The starting design was a 113-residue nanobody, modelled with its CDR2 and neighbouring framework lying across a type II toxin-antitoxin system RelE/ParE family toxin from Verrucomicrobiota. Every complex described here was a computed model, and every binding outcome a prediction drawn from such models, with nothing measured.

Target sequence: MIRVLLSERIKKTAGKLPPDVREKASQAIADVGPAFGDPHQHRGLGLRKLARRSYEVRVHLQWRVVFIYDGKTLIAYDVMNHDEVLLWLRGQRK

Starting binder sequence: DVQLVESGGGLVQPGGSLRLSCAASESNFSRIIMAWYRQGPGEQRELVAVILSDGDTAYADSVKGRFTISRDNAKNMVYLLMSNLRPEDTAVYYCNRLGGEPWGQGTQVTVSS

Predicted complex (target, then binder):
Amino acid sequence: MIRVLLSERIKKTAGKLPPDVREKASQAIADVGPAFGDPHQHRGLGLRKLARRSYEVRVHLQWRVVFIYDGKTLIAYDVMNHDEVLLWLRGQRK
Amino acid sequence: DVQLVESGGGLVQPGGSLRLSCAASESNFSRIIMAWYRQGPGEQRELVAVILSDGDTAYADSVKGRFTISRDNAKNMVYLLMSNLRPEDTAVYYCNRLGGEPWGQGTQVTVSS
């Protein structure tokens, strides 16, 4: 079971999300630790690798929870829409 | 190779405080996610605290509210302020970039009566 830590950023973002998105994001964070590393469960969760150290879980058509991974622990970094994820990845591409 | 030098550890009573320091020889330091890890006796090394390049932080539940990670990008330094220490915090503490290798020597923290 992979540990999941919450960033201070995602805690602030959660308070600003529509209630249904916030609930789905909370559930995705709760589900990702037990499922991480199992390809079948990844597909069920909508968990995708974005880059060497980054993953997302789709929680709504437009919303993703973005995670950072150190090889052993996940950090739930933020909740972003699709365009924000693309912009964030450009800043991470090194 | 990256050089990592941890310092500030020691013997402290429960409830005490310590401030750990980490000097990192990294030319891109301000853009790097830095972290503190710890390894207790017979245990695997675990992530304790993270500080991202934008200053955002994350903490393991076991230390949340008691530990504070910070950085000084001008000096290539990372710090861990540990308060209200408990015996279970006894470990060798290491800093590194997130997911990085190699490791420094670490600094021993011992919390004991």

Residues are numbered sequentially along each chain, without an antibody numbering scheme. The binder's Ile33, Leu47, Val50, Leu52 and Leu98 covered a largely hydrophobic patch made of the target's strand residues Leu5, Ile68, Ile75 and Tyr77. On one side, the binder's framework residues Tyr37, Gln44, Arg45 and Glu46 made polar contacts with the target's loop residues Asp70, Lys72 and Arg3. On the other, CDR2 residues Asp54, Asp56, Thr57 and Ala58 met the target from Ser7 to Arg9, where a helix begins. Each step mutated the best design so far, called the template, and was compared with it.

Step 1 put histidine in place of Ala58 in CDR2. For this binder, association with the target was predicted to be strongly disfavored relative to the template. The alanine had rested against the target's Ser7, whereas the variant could not be placed on the target with confidence. An imidazole ring was probably too large for a spot where a methyl group already reached the opposite surface.

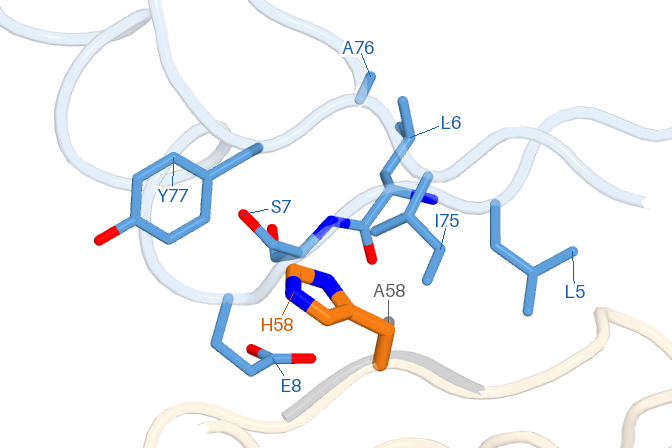
Histidine in place of Ala58, laid onto the earlier pose near the target's Leu5, Ser7 and Ile75, with the old side chain gray, the new one orange and target residues blue, as in all close-ups. Only one of the repeated predictions is pictured each time, with dashes for its possible hydrogen bonds; the text goes by what most predictions agree on, which may be fewer bonds.

Step 2, alanine in place of Ile33 in CDR1, was expected to strengthen the complex. The isoleucine had packed on the target's Ile68. Alanine made no lasting contact, but the binder's Leu52 now reached Ile68. Removing a branched side chain may have let CDR2 settle more closely onto the hydrophobic patch. Ala33 was carried forward in the new template.

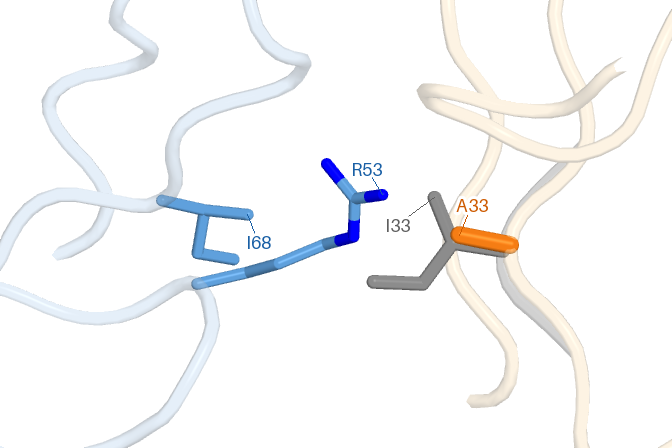
Alanine in place of Ile33, with the target's Arg53 and Ile68.

Step 3, serine in place of Gly99 in CDR3, amounted to a large downgrade in predicted binding. The glycine's backbone had hydrogen-bonded to the target's Arg53. Serine lost that bond, and instead packed on the target's Asp70 and bonded to its backbone. The new contacts evidently did not compensate, perhaps because the loop needed the close approach or the backbone angles that glycine allows.

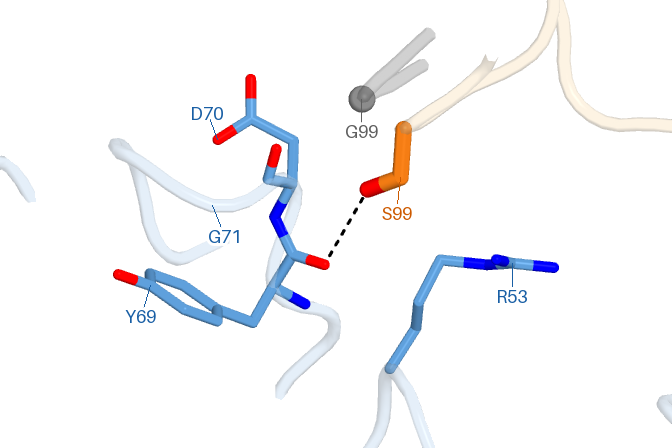
Serine in place of Gly99, with the target's Arg53 and Asp70.

Step 4 put lysine in place of both Asp54 in CDR2 and Leu98 in CDR3. Judged against the template, the variant's modelled hold was far looser, and no reliable pose emerged. Asp54 had formed a salt bridge with the target's Arg9 and a hydrogen bond with its Tyr77, while Leu98 had lain against the target's Asp70 and Ile75. One lysine could have been repelled by Arg9, and the other brought charge to a partly hydrophobic contact, but their effects could not be separated.

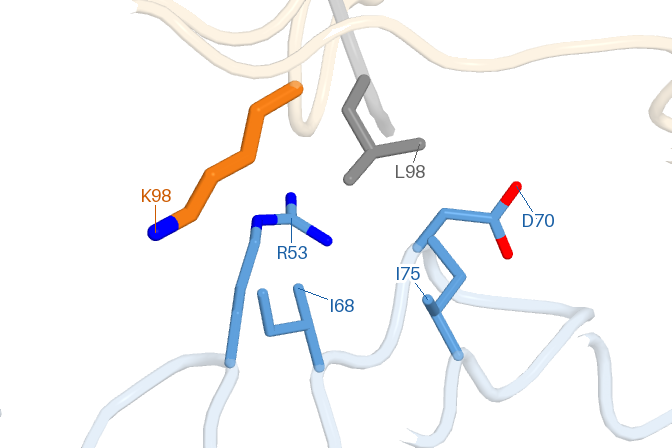
Lysine in place of Leu98, laid onto the earlier pose beside the target's Ile68, Asp70 and Ile75.

With arginine in place of Met34 in CDR1, step 5 gave a predicted association on par with the template's. Neither side chain kept any contact with the target, which probably explains why so large a change in chemistry mattered so little. The template kept its methionine.

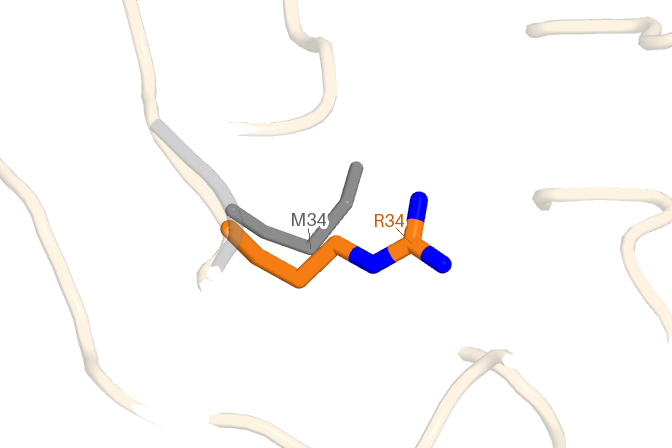
Arginine in place of Met34, with no target residue close enough to be drawn.

In step 6, lysine in place of Gly99 was expected to weaken the complex greatly. The model gave no dependable arrangement to replace the one in which glycine bonded to the target's Arg53. A positive charge near that arginine may have been unwelcome, but neutral serine had also fared badly, so the loss of glycine itself seemed the simpler explanation.

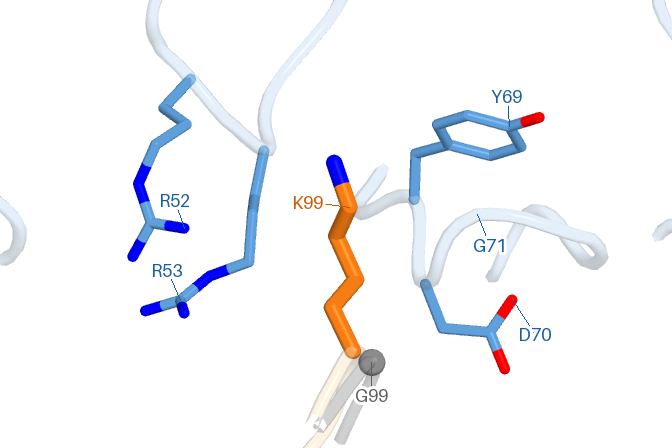
Lysine in place of Gly99, with the target's Arg52, Arg53 and Asp70.

Step 7, glutamate in place of Arg31 in CDR1, counted as a neutral mutation for predicted binding. The arginine had no persistent partner, and the glutamate only grazed the target's Lys94. Opposite charges meeting so fleetingly at the edge of an interface usually contribute little, and the mutation was not kept.

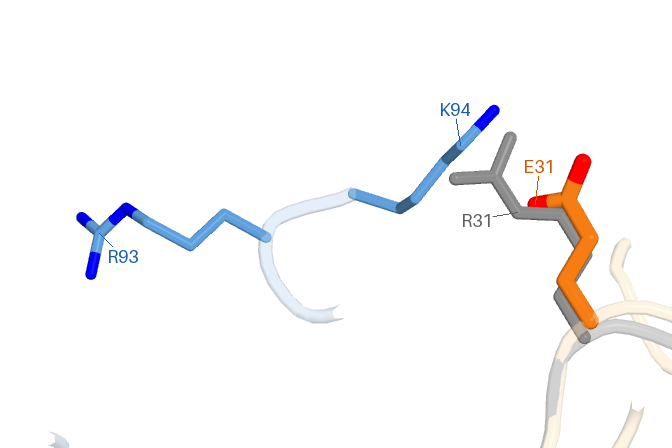
Glutamate in place of Arg31, with the target's Arg93 and Lys94.

Step 8 put arginine in place of Asp54, and the computed hold was looser than the template's. The arginine kept neither of aspartate's links to the target's Arg9 and Tyr77. The binder's Asp56 took over both, but gave up its hydrogen bonds to the target's Ser7 and to the backbone of Glu8 and Arg9. The binder's Leu47 also gained contact with the target's Ile75. A long, positive side chain beside Arg9 was plausibly a liability that these adjustments could not offset.

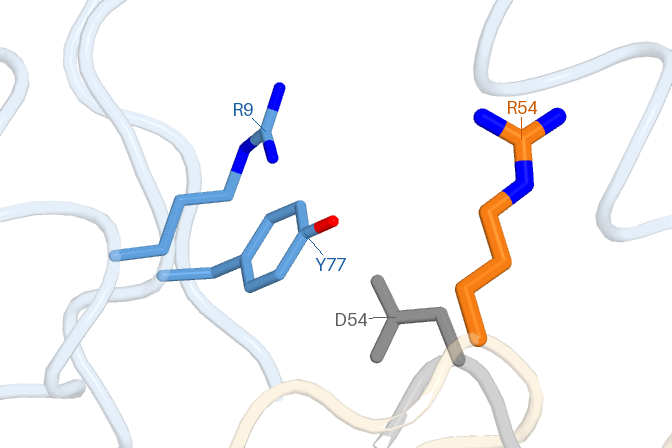
Arginine in place of Asp54, with the target's Arg9 and Tyr77.

Step 9 combined valine in place of Leu98 with proline in place of Gly99. Predicted association was heavily disfavored relative to the template, and the binder's position became uncertain. The shorter valine may have fallen short of the target's Asp70 and Ile75, and proline would have stiffened a backbone that had bonded to the target's Arg53. Because other changes to Gly99 were damaging alone, this step said little about valine.

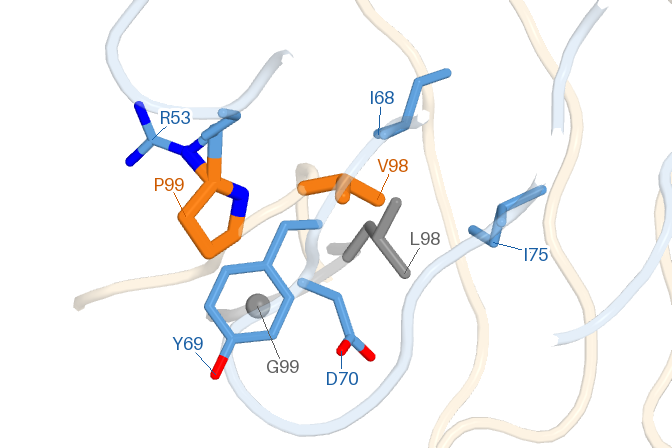
Valine in place of Leu98 and proline in place of Gly99, with the target's Arg53, Asp70 and Ile75.

Step 10, tyrosine in place of Gly99, was expected to leave the complex much weaker. Once more no trustworthy pose replaced the glycine's contact with the target's Arg53. Small polar, long charged and aromatic side chains had now each been costly on their own, suggesting that this part of CDR3 tolerated a side chain poorly whatever its chemistry.

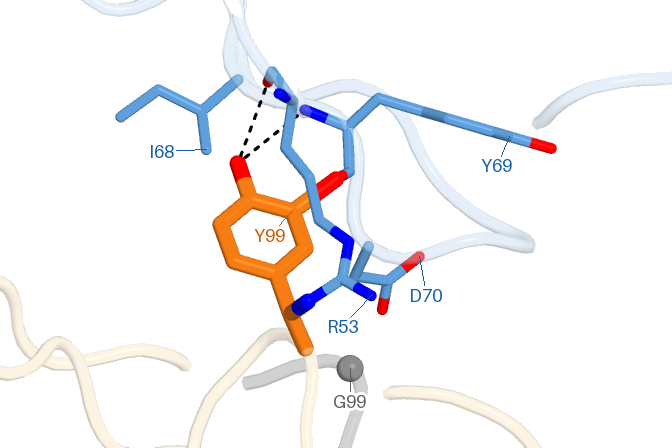
Tyrosine in place of Gly99, with the target's Arg53, Tyr69 and Asp70.

Step 11 introduced phenylalanine in place of Leu52 in CDR2 and arginine in place of Glu101 in CDR3. Together they were an upgrade to predicted binding. Leucine had touched the target's Ile68 and Tyr77, and the broader phenylalanine ring covered Ile75 as well. Elsewhere, the binder's Leu47 gained contact with that same Ile75, its Asp56 formed a salt bridge with the target's Arg9, and its Ala58 packed again on the target's Ser7.

Position 101 had no steady contact before or after. Fuller coverage of the hydrophobic patch was the more visible explanation, but neither mutation was tested alone, so neither could be given the credit. Both entered the template.

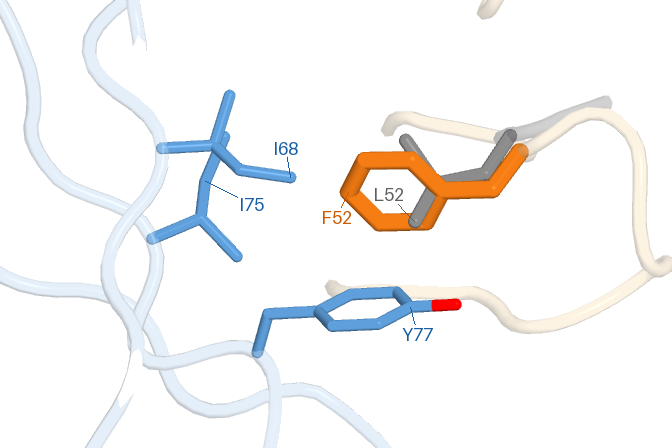
Phenylalanine in place of Leu52, with the target's Ile68, Ile75 and Tyr77.

Step 12 paired valine in place of Ala58 with asparagine in place of Gly99, and the modelled hold was far looser than the new template's. Valine touched the target's Leu5 as well as Ser7. Asparagine pressed on the target's Arg53 and Asp70, which glycine only brushed in this template. The binder's Asp56 gained contact with the target's Glu8 but lost its bond to Ser7, and the binder's Leu47 came away from the target's Leu5 and Ile75. Added bulk at either site may have pried the binder off the central patch.

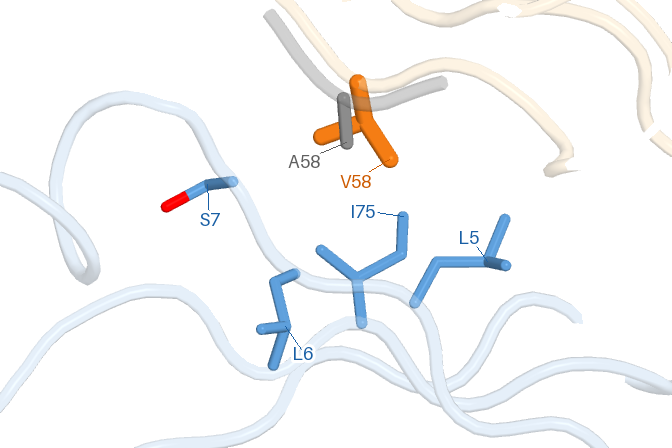
Valine in place of Ala58, with the target's Leu5, Ser7 and Ile75.

Step 13 put tryptophan in place of Thr57 in CDR2 and histidine in place of Gly99. Association was predicted to be much less favorable than for the template. Tryptophan preserved the backbone-to-backbone hydrogen bond with the target's Glu8 and added packing there. Histidine lay against the target's Arg53 and Asp70 and bonded to the latter's backbone. The binder's Gln44 and Asp56 gained packing on the target's Lys72 and Glu8, respectively, while its Ala58 left the target's Ser7. These mostly added contacts did not explain the decline. It fitted the earlier results at Gly99, though tryptophan's share remained unknown.

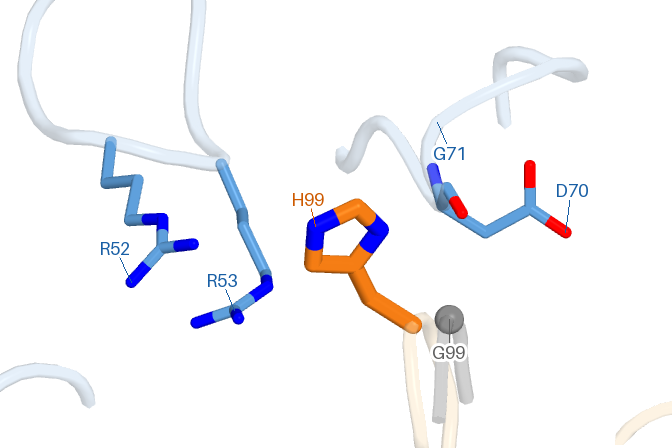
Histidine in place of Gly99, with the target's Arg52, Arg53 and Asp70.

In step 14, lysine in place of Ile32 in CDR1 was expected to leave the complex essentially unchanged. Neither residue engaged the target steadily, so the added charge apparently had nothing to act on. Isoleucine stayed in the template.

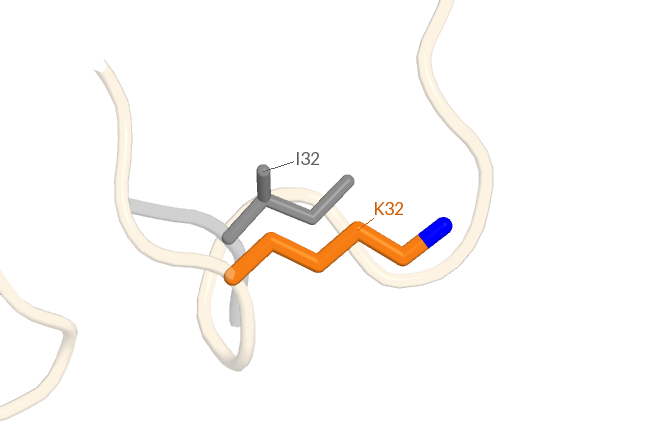
Lysine in place of Ile32, with no target residue near enough to be drawn.

Step 15, glutamine in place of Asp54, was neutral for predicted binding. Glutamine dropped the links to the target's Arg9 and Tyr77 and only skimmed its Gln92. The binder's Asp56 picked up a hydrogen bond to Tyr77 while losing those to the target's Ser7 and the backbone of Glu8 and Arg9. The salt bridge from position 54 thus appeared dispensable, possibly because Asp56 already paired with Arg9 in this template. Glutamine was not adopted.

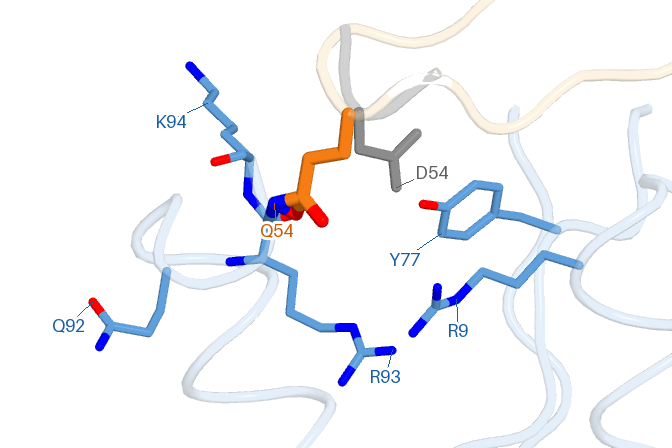
Glutamine in place of Asp54, with the target's Arg9, Tyr77 and Gln92.

Step 16 put asparagine in place of Asp54, and the computed hold was firmer than the template's. Asparagine gave up the salt bridge to the target's Arg9 but kept the hydrogen bond to its Tyr77. The binder's Asp56 exchanged hydrogen bonds just as it had with glutamine, so that shift did not account for the gain. Asparagine has aspartate's length without its charge, and it probably held Tyr77 while easing repulsion with nearby Asp56. The longer glutamine had missed that bond, and arginine had both missed it and added a positive charge. Asn54 joined the template.

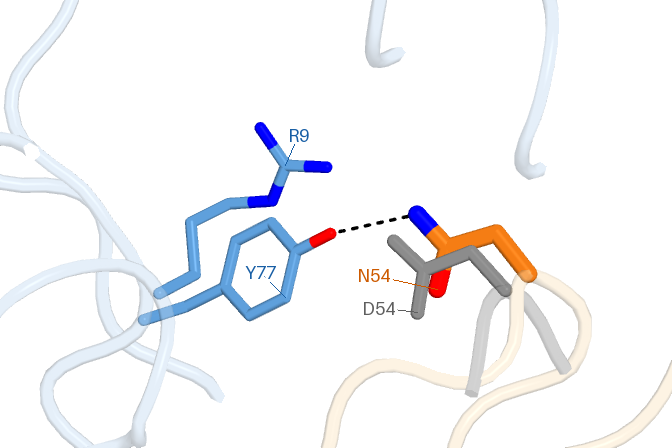
Asparagine in place of Asp54, with the target's Arg9 and Tyr77.

Step 17 placed leucine at Val50 and tyrosine at Phe52, both in CDR2. Predicted association was sharply disfavored relative to the template, with no convincing pose. Valine had packed on the target's Ile75, and phenylalanine on its Ile68, Ile75 and Tyr77. The larger leucine may have crowded this core, or tyrosine's hydroxyl may have been buried without a partner, and the paired change could not distinguish the two.

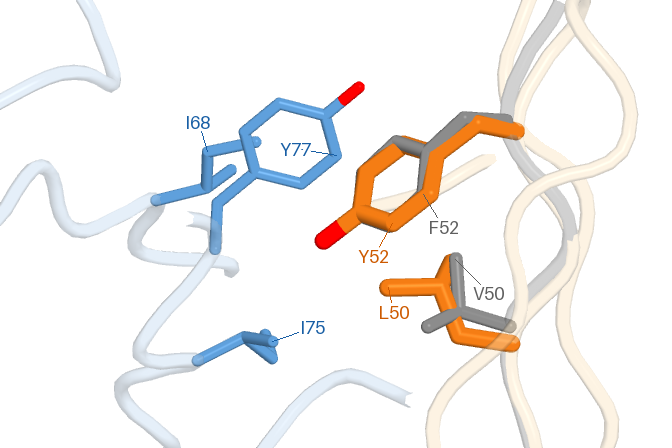
Leucine in place of Val50 and tyrosine in place of Phe52, with the target's Ile68, Ile75 and Tyr77.

Step 18, glutamine in place of Val50, was expected to weaken the complex severely. Valine's compact, nonpolar contact with the target's Ile75 gave way to a model with no well-defined binding position. Glutamine is both longer and polar, and either property could have been at fault. Extra length was the feature it shared with the leucine of step 17.

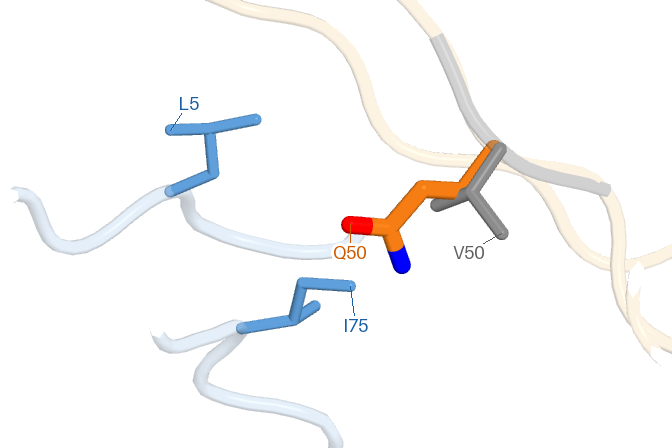
Glutamine in place of Val50, laid onto the earlier pose beside the target's Leu5 and Ile75.

The best design overall came from step 16 and carried Ala33, Phe52, Asn54 and Arg101. Its interface was modelled with confidence, and it was predicted to bind far better than the starting design.

Final binder sequence: DVQLVESGGGLVQPGGSLRLSCAASESNFSRIAMAWYRQGPGEQRELVAVIFSNGDTAYADSVKGRFTISRDNAKNMVYLLMSNLRPEDTAVYYCNRLGGRPWGQGTQVTVSS

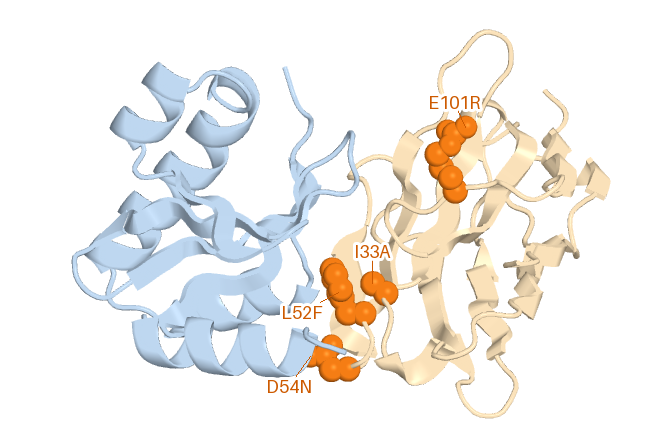
The whole final complex, with the target pale blue, the binder pale orange and the side chains that differ from the start as orange spheres.

Against this target, the predictions favored close nonpolar coverage of Leu5, Ile68, Ile75 and Tyr77. The binder supplied it through Leu47, a compact Val50, an aromatic Phe52 and Leu98, with a small residue at 33 apparently making room. Around that core, the favored design had a short, neutral Asn54 bonded to the target's Tyr77, an acidic Asp56 paired with its Arg9, and the backbone of Thr57 bonded to its Glu8. The framework contacts from Tyr37, Gln44, Arg45 and Glu46 to the target's Asp70, Lys72 and Arg3 persisted, though they were never tested by mutation.

The predictions argued most consistently against replacing the binder's Gly99, and also against bulk at 58, a longer or polar residue at 50 and a positive charge at 54. The substitutions tried at 31, 32 and 34 made little difference. Extra contacts at the rim did not ensure a gain in predicted binding, and the models favored a snug hydrophobic center with small residues where the two chains came close.